Biochemist: The target is a HEPN domain-containing protein from the Patescibacteria group, possibly just one domain of it: MNKDEAVMVWINGAKRDKKMAEDSFVMKHYDWSLFFWQLVLEKVLKAVLLLREKEIIWTHNLTLLAKRAEITLTEDEMKELNEISTFNIEARYENIKSEFYLKANKKFASSWVIICNKFYKKFIMEIEK

The starting binder is a nanobody: QVQLQESGGGLVQAGGSLRLSCAASGNISGILFMGWYRQAPGKEREFVASIDFLGFTNYADSVKGRFTISRDNAKNTVYLQMNSLKPEDTAVYYCAVIVPFSVVNPDATLYWGQGTQVTVSS

Modelled complex:
């Protein structure tokens, strides 16, 4: 598999997770919607790493991935990515899932979806140049 | 290729109860979410209830306390127990499921049933 094909595998995976995030939101599973949004950004960042011939790190830490991909982030953007990174863990682990289920109401999820879309566009632009 | 079959609709007097069922079949690797929507004549389709594969639920405010959603993962079936029915609950009820992308279903995640009529008379 050449580099361009491998990059597209990650991007197609991100697009599938984006569809899942949107469908989850429609069904009012806001906790799962945010989980899938974290995966979207993670996969796009891994695609940027691969495109720039950087070693892929297997982590859910979006700030670490973005920094390794040499993407410029403001302090506020780093704080936002750190929060989004937690959605992967909070949605899946039983001992904290109940708390995240209650925290991730429509208002909370809607505000973070806007921020996730901002990062999606920012990171996709790194691939499209 | 996921097929959804709703059943349990019908005519009931106000204050009565109905139980809807929806069975999913076909090439299914797993179902993440199952839910119910409804559409009254002249209105947009609206959310009623949904349940994730771990059993966490969400309800529209208009049905909270009256409707209970449940699922049987072994049968790929979702149920909607509708109690204390009101004329305002009259609608076609649609089952919806979300499945993960797979080799068998590479293009679609959201599937809809054909609908079952619920009519609540005063």
């Amino acid at each position: 598999m050449n580099k361009d094909e491998a990059v597209m595998v990650w991007i197609n995976g991100a697009k599938r997770d984006k569809k899942m995030a949107e469908d989850s939101f429609v069904m009012k599973h806001y906790d799962w919607s945010l989980f899938f949004w974290q995966l979207v950004l993670e996969k796009v960042l891994k695609a940027v790493l691969l495109l720039r011939e950087k070693e892929i790190i297997w982590t859910h830490n979006l700030t670490l991935l973005a920094k390794r991909a040499e993407i410029t982030l403001t302090e506020d953007e780093m704080k936002e990515l750190n929060e989004i990174s937690t959605f992967n863990i909070e949605a899946r682990y039983e001992n904290i899932k109940s708390e995240f289920y209650l925290k991730a109401n429509k208002k909370f999820a809607s505000s973070w979806v806007i921020i996730c879309n901002k990062f999606y566009k920012k990171f996709i632009m790194e691939i499209e140049k | 290729q996921v097929q959804l079959q709703e059943s349990g609709g019908g005519l009931v007097q106000a204050g009565g109860s109905l139980r809807l069922s929806c069975a999913a079949s076909g090439n299914i690797s797993g179902i993440l979410f199952m839910g119910w929507y409804r559409q009254a004549p002249g209105k947009e389709r609206e959310f009623v209830a949904s349940i994730d594969f771990l059993g966490f639920t969400n309800y529209a405010d208009s049905v909270k306390g009256r409707f209970t959603i449940s699922r049987d993962n072994a049968k790929n079936t979702v149920y909607l127990q509708m109690n204390s029915l009101k004329p305002e609950d009259t609608a076609v009820y649609y089952c919806a499921v979300i499945v993960p992308f797979s080799v068998v279903n590479p293009d679609a995640t959201l599937y809809w049933g054909q609908g079952t009529q619920v009519t609540v008379s005063s």

Where do they meet?

Structural biologist: On a mostly helical patch of the target, including Arg16, Met20, Met27, Trp32, Lys97 and Tyr101, with Lys28 and His29 in a loop. Numbering runs sequentially along each chain, without an antibody scheme. Every structure here is predicted, and every effect comes from comparing modelled interfaces rather than from measurement.

Biochemist: The first mutant of the nanobody has tyrosine in place of Leu32 in CDR1 and histidine in place of Phe101 in CDR3. How does it fare?

Structural biologist: It is computed to be unfavorable, so the starting design remains the incumbent. Leu32 rests on target Phe36, and Phe101 on target Arg16, Lys19 and Met20. Both replacements are more polar, but the mutant has no reliable pose to show which matters.

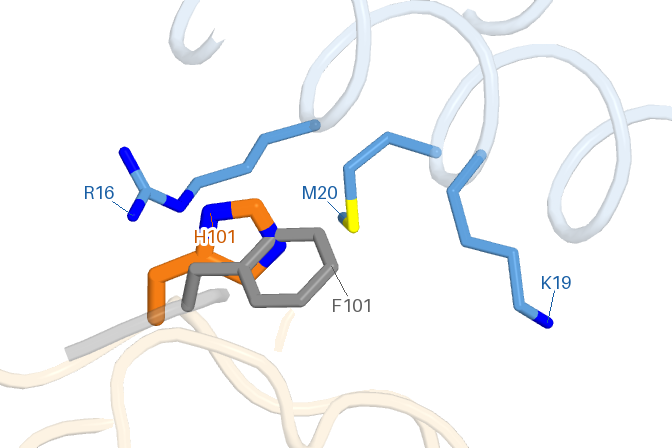
Histidine (orange) in place of Phe101 (gray), overlaid on the earlier pose, with target Arg16, Lys19 and Met20 (blue). These views use one predicted model apiece and draw its polar contacts as dashes; the text counts only contacts that most of the models share.

Biochemist: What about glycine in place of Ser50, in CDR2?

Structural biologist: Binding is far less likely, by the model. Ser50 hydrogen-bonds to target His29 and the backbone of target Met27. Glycine has no hydroxyl, and losing those bonds probably explains why the complex is no longer placed confidently.

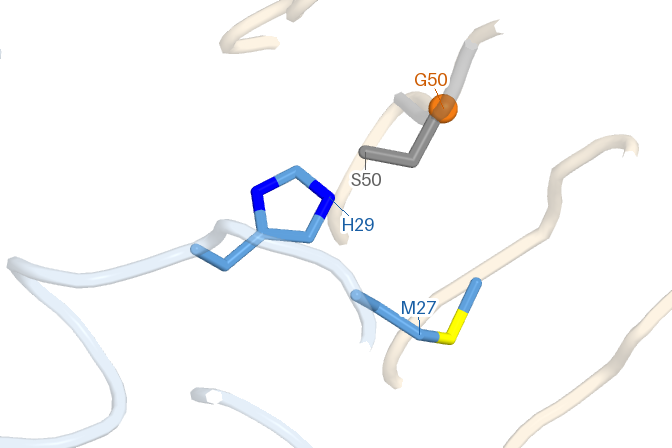
Glycine in place of Ser50, overlaid on the earlier pose, with target Met27 and His29.

Biochemist: And arginine in place of Ser50, with aspartate in place of Pro106 in CDR3?

Structural biologist: That is computed to be strongly unfavorable, with no dependable pose. Arginine may be too long for serine's niche, though the loss of Pro106, which only grazes target Arg16, could contribute.

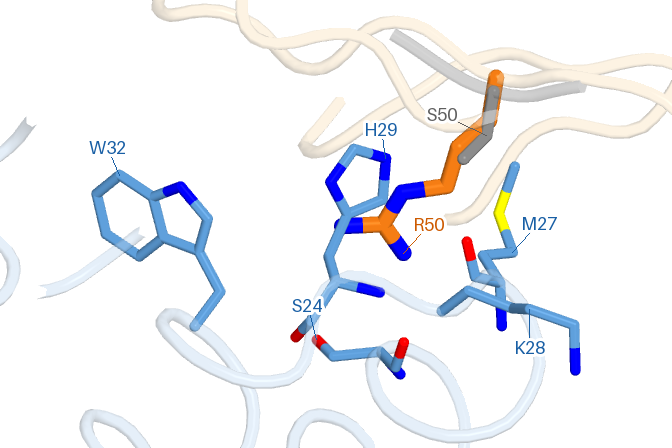
Arginine in place of Ser50, overlaid on the earlier pose, with target Met27, His29 and Trp32.

Biochemist: Valine in place of Phe56 in CDR2, and valine in place of Pro100 in CDR3?

Structural biologist: The model makes this mutant much less likely to bind. Phe56 lies against target Lys97, Ser98 and Tyr101, a surface valine may be too short to cover. Pro100 hardly reaches target Met20 but could shape its own loop. The pose is too uncertain to say.

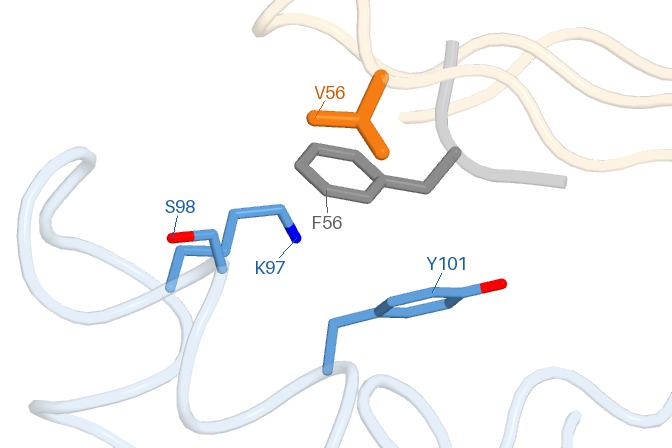
Valine in place of Phe56, with target Lys97, Ser98 and Tyr101.

Biochemist: Tryptophan in place of Phe56, plus valine in place of Gly35 in CDR1?

Structural biologist: The pair is computed to be very unfavorable, and the placement is unreliable. Tryptophan stays aromatic but needs more room, while valine adds bulk where glycine skims target Met27. Either could crowd the interface.

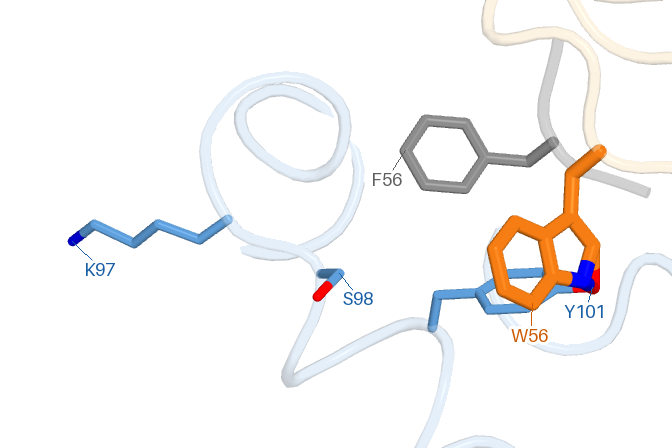
Tryptophan in place of Phe56, with target Lys97, Ser98 and Tyr101.

Biochemist: Arginine in place of Phe101, alone?

Structural biologist: It is less likely to bind, by the model. No convincing pose emerges, but putting a positive charge where the ring meets target Arg16 and Lys19 plausibly causes repulsion.

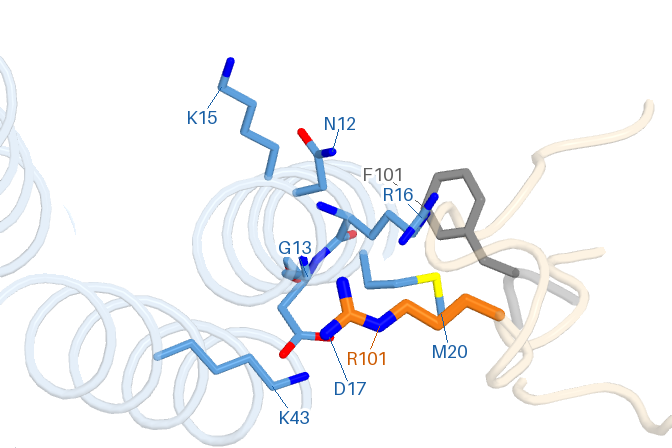
Arginine in place of Phe101, overlaid on the earlier pose, with target Arg16, Met20 and Lys43.

Biochemist: Phenylalanine in place of Asp52 in CDR2, with glutamine in place of Ala96 in CDR3?

Structural biologist: This is computed to be highly unfavorable, leaving the pose uncertain. Although close to the like-charged target Asp31, Asp52 makes a salt bridge with target Lys97 and a hydrogen bond to target Trp32. Phenylalanine can make neither. Glutamine also enlarges a residue at the edge of target Met27.

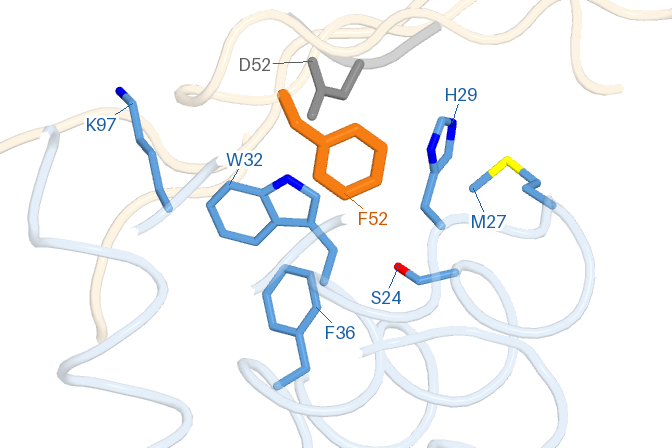
Phenylalanine in place of Asp52, with target His29, Trp32 and Lys97.

Biochemist: Methionine in place of Leu32, and valine in place of Asn58 in CDR2?

Structural biologist: This mutant is computed to be favorable and becomes the incumbent. Methionine keeps leucine's contact with target Phe36 and also reaches target Met20 and Trp32. Valine gives up hydrogen bonds to target Lys28 and His29 but still leans on Lys28, and the binder's Ala96 settles against target Met27. Better nonpolar packing may outweigh the lost bonds, though neither substitution can be credited alone.

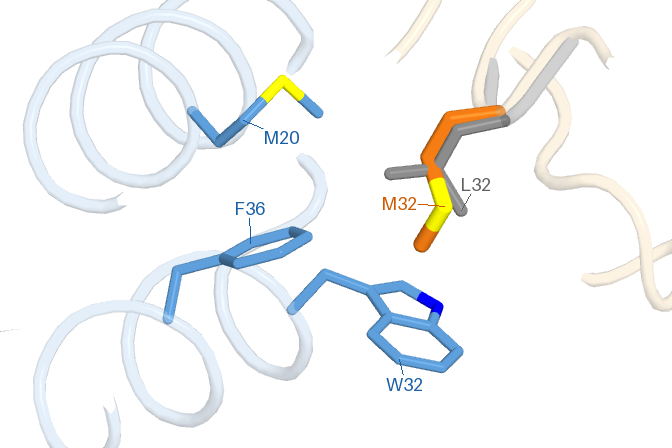
Methionine in place of Leu32, with target Met20, Trp32 and Phe36.

Biochemist: From there, alanine in place of Ser50 and leucine in place of Phe56?

Structural biologist: By the model, binding becomes far less likely, with no trustworthy pose. Alanine lacks the hydroxyl that bonds to target Met27 and His29, and leucine lacks the flat ring that meets target Lys97 and Tyr101. Both losses could matter.

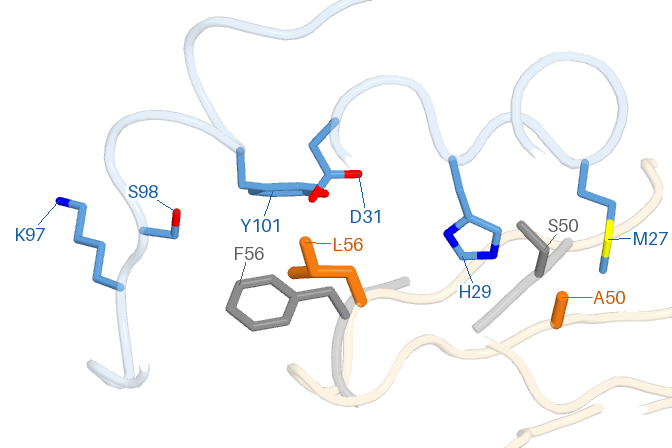
Alanine in place of Ser50 and leucine in place of Phe56, with target Met27, His29, Lys97 and Tyr101.

Biochemist: Tyrosine in place of Asp52, and isoleucine in place of Val58?

Structural biologist: Together they are computed to be strongly unfavorable. Isoleucine adds just one carbon beside target Lys28, whereas tyrosine removes the charge that pairs with target Lys97. I suspect the latter, but no firm pose supports that.

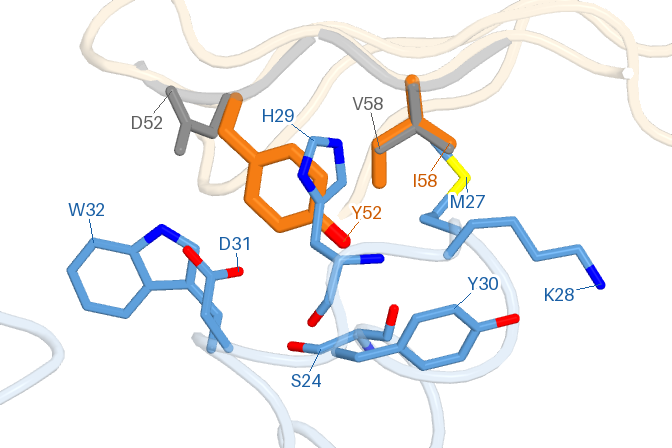
Tyrosine in place of Asp52 and isoleucine in place of Val58, overlaid on the earlier pose, with target Lys28, His29 and Trp32.

Biochemist: Valine in place of Gly35, with lysine in place of Thr109 in CDR3?

Structural biologist: The mutant is much less likely to bind, by the model, and has no settled placement. In the incumbent, Thr109 hydrogen-bonds to target Lys19, which another lysine might repel. Valine may also crowd target Met27.

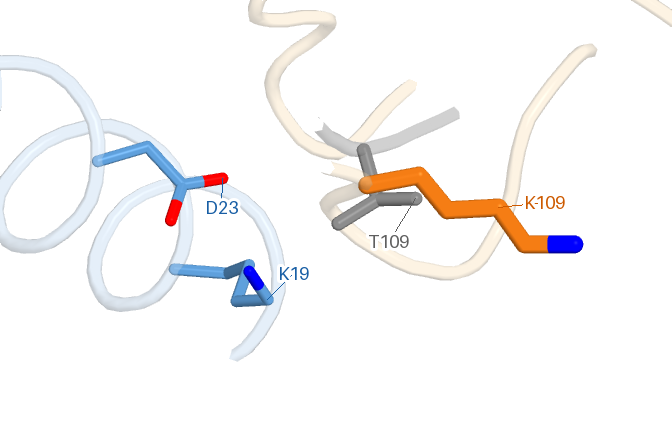
Lysine in place of Thr109, overlaid on the earlier pose, with target Lys19 and Asp23.

Biochemist: Asparagine in place of Val58, and arginine in place of Phe101?

Structural biologist: That combination is computed to be very unfavorable. Asparagine regains its bond to the backbone of target Lys28, but the binder's Ala96 loses target Met27. Arginine touches target Arg16, as the ring does, while bringing its charge close to both that residue and target Lys43, which fits the suspected repulsion.

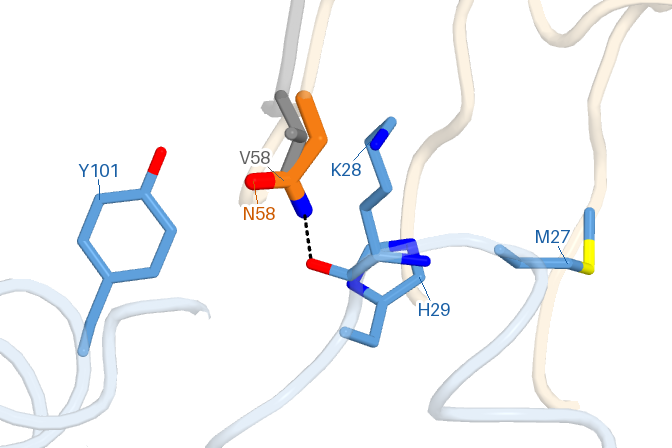
Asparagine in place of Val58, with target Lys28 and His29.

Biochemist: Leucine in place of Ile51 in CDR2, and tyrosine in place of Pro100?

Structural biologist: The model rates binding far less likely. Ile51 and Pro100 only brush target His29 and Met20, respectively. In the mutant the pose shifts: leucine has no steady contact, and tyrosine reaches target Phe35 and Arg92. The binder's Ala96 and Phe101 lose their packing, so the new contacts apparently cost more than they offer.

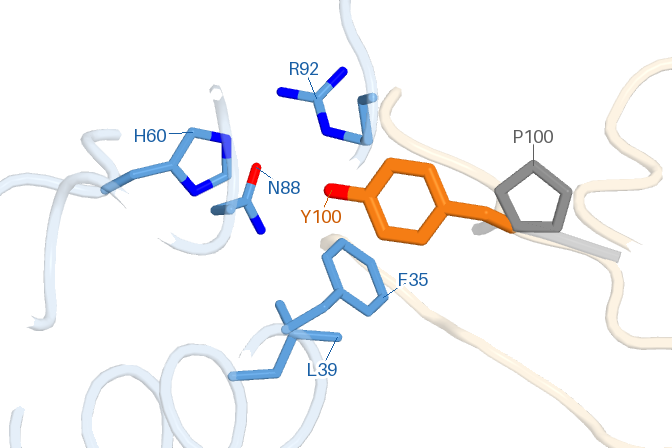
Tyrosine in place of Pro100, with the old binder overlaid on the new pose, beside target Phe35 and Arg92.

Biochemist: Leucine in place of Met32, and asparagine in place of Phe101?

Structural biologist: This is computed to be favorable, giving a new incumbent. The restored leucine touches only target Phe36, losing methionine's wider reach. Asparagine keeps the ring's contact with target Arg16, adds a hydrogen bond to its backbone and touches target Met20. A small neutral amide plausibly suits this positive patch, though the substitutions are not separated.

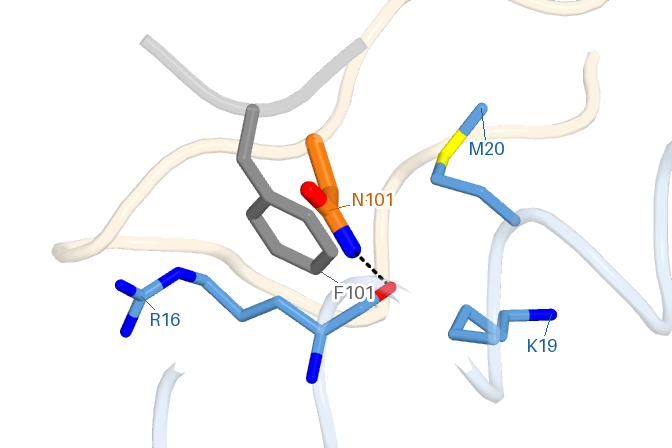
Asparagine in place of Phe101, with target Arg16, Lys19 and Met20.

Biochemist: Valine in place of Phe33, in CDR1?

Structural biologist: The model finds it more likely to bind, and it takes over as incumbent. Phenylalanine touches target Ser24, Met27, His29 and Trp32; valine keeps only Met27 and His29. But the binder's Leu32 now reaches target Trp32, and framework Tyr37 and Phe47 gain packing against target Val26 and Met27. The smaller side chain seems to let its neighbors sit closer.

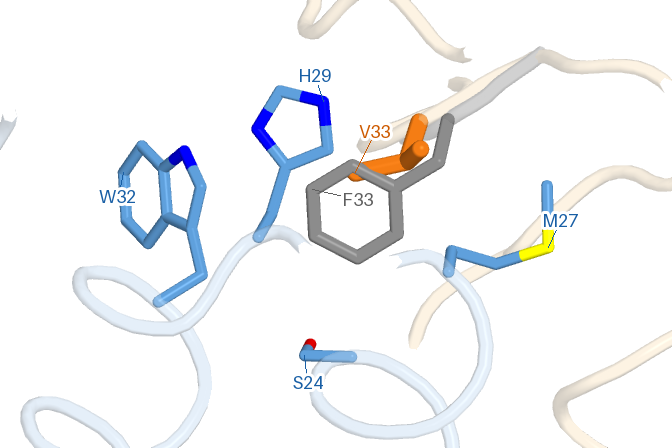
Valine in place of Phe33, with target Ser24, Met27, His29 and Trp32.

Biochemist: Methionine in place of Phe56, with lysine in place of Thr109?

Structural biologist: They are computed to be unfavorable. Of the ring's partners, target Lys97, Ser98 and Tyr101, methionine retains only Tyr101, and the salt bridge from binder Asp52 disappears. Lysine loses threonine's current contact with target Met20 and hydrogen bond to target Asp23. Both sites probably suffer.

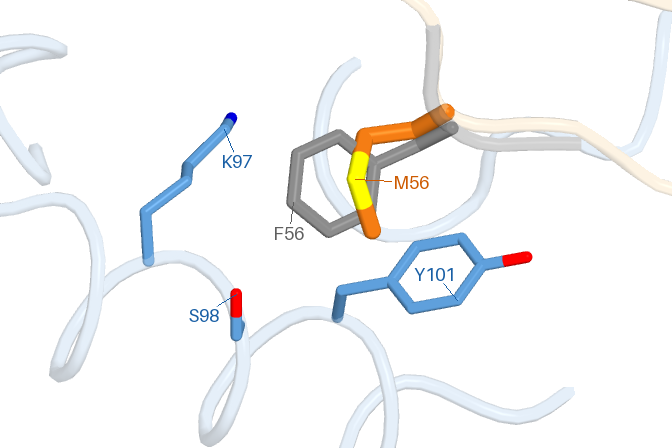
Methionine in place of Phe56, with target Lys97, Ser98 and Tyr101.

Biochemist: Tyrosine in place of Val33, and methionine in place of Ala96?

Structural biologist: Binding is much less likely, by the model. Both original residues nestle against target Met27, so enlarging them may overfill that space, though no credible pose confirms it.

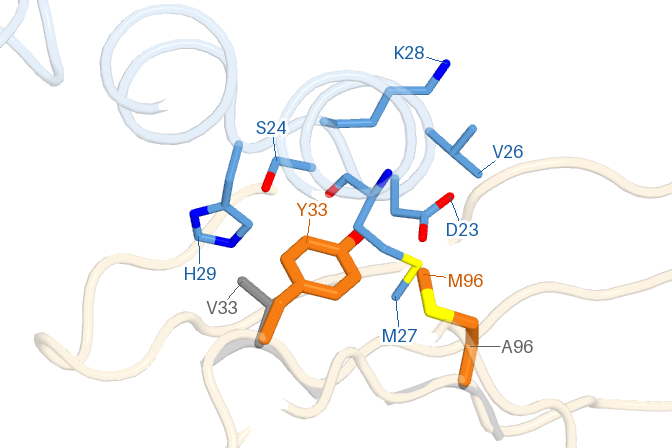
Tyrosine in place of Val33 and methionine in place of Ala96, overlaid on the earlier pose, with target Met27 and His29.

Biochemist: Glutamine in place of Val58, and glutamine in place of Ala108 in CDR3?

Structural biologist: The pair is computed to be roughly neutral, and the incumbent stays. Gln58 lies against target Lys28 and His29 just as valine does. Ala108 scarcely meets target Lys19, and its replacement has no lasting contact.

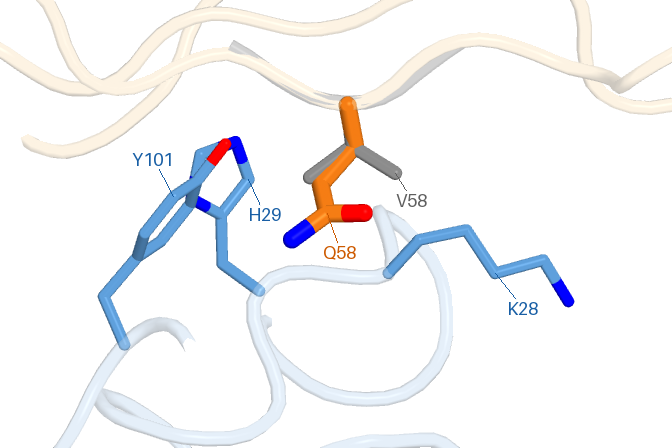
Glutamine in place of Val58, with target Lys28 and His29.

Biochemist: Which design comes out best overall?

Structural biologist: The one with valine in place of Phe33, valine in place of Asn58 and asparagine in place of Phe101: QVQLQESGGGLVQAGGSLRLSCAASGNISGILVMGWYRQAPGKEREFVASIDFLGFTVYADSVKGRFTISRDNAKNTVYLQMNSLKPEDTAVYYCAVIVPNSVVNPDATLYWGQGTQVTVSS

By the model, it is far more likely to bind than the starting design, and its interface is confidently predicted.

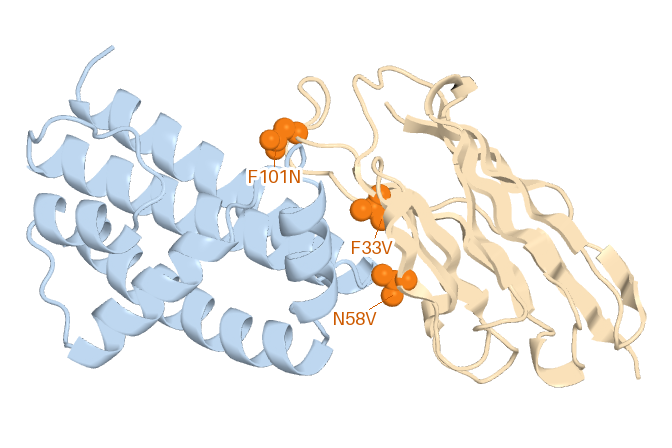
The final complex, target pale blue and binder pale orange, with side chains that differ from the start as orange spheres.

Biochemist: So what does this target want from a binder?

Structural biologist: The predictions favor surrounding target Met27 with compact binder residues, Val33, Gly35 and Ala96, alongside Tyr37, Phe47 and Ile98. They favor Ser50's hydroxyl for the target's loop, Asp52's charge for target Lys97, Phe56's ring against target Tyr101, and Thr109's hydrogen bond to target Asp23. Binder position 58 accommodates valine or glutamine, and neutral asparagine suits position 101.

They argue against removing the hydroxyl at binder position 50, adding bulk around target Met27, or placing positive charge near target Arg16. Mutants that replace the binder's Asp52, Phe56, Pro100 or Thr109 also fare worse, though always with a second substitution, so those preferences are less certain.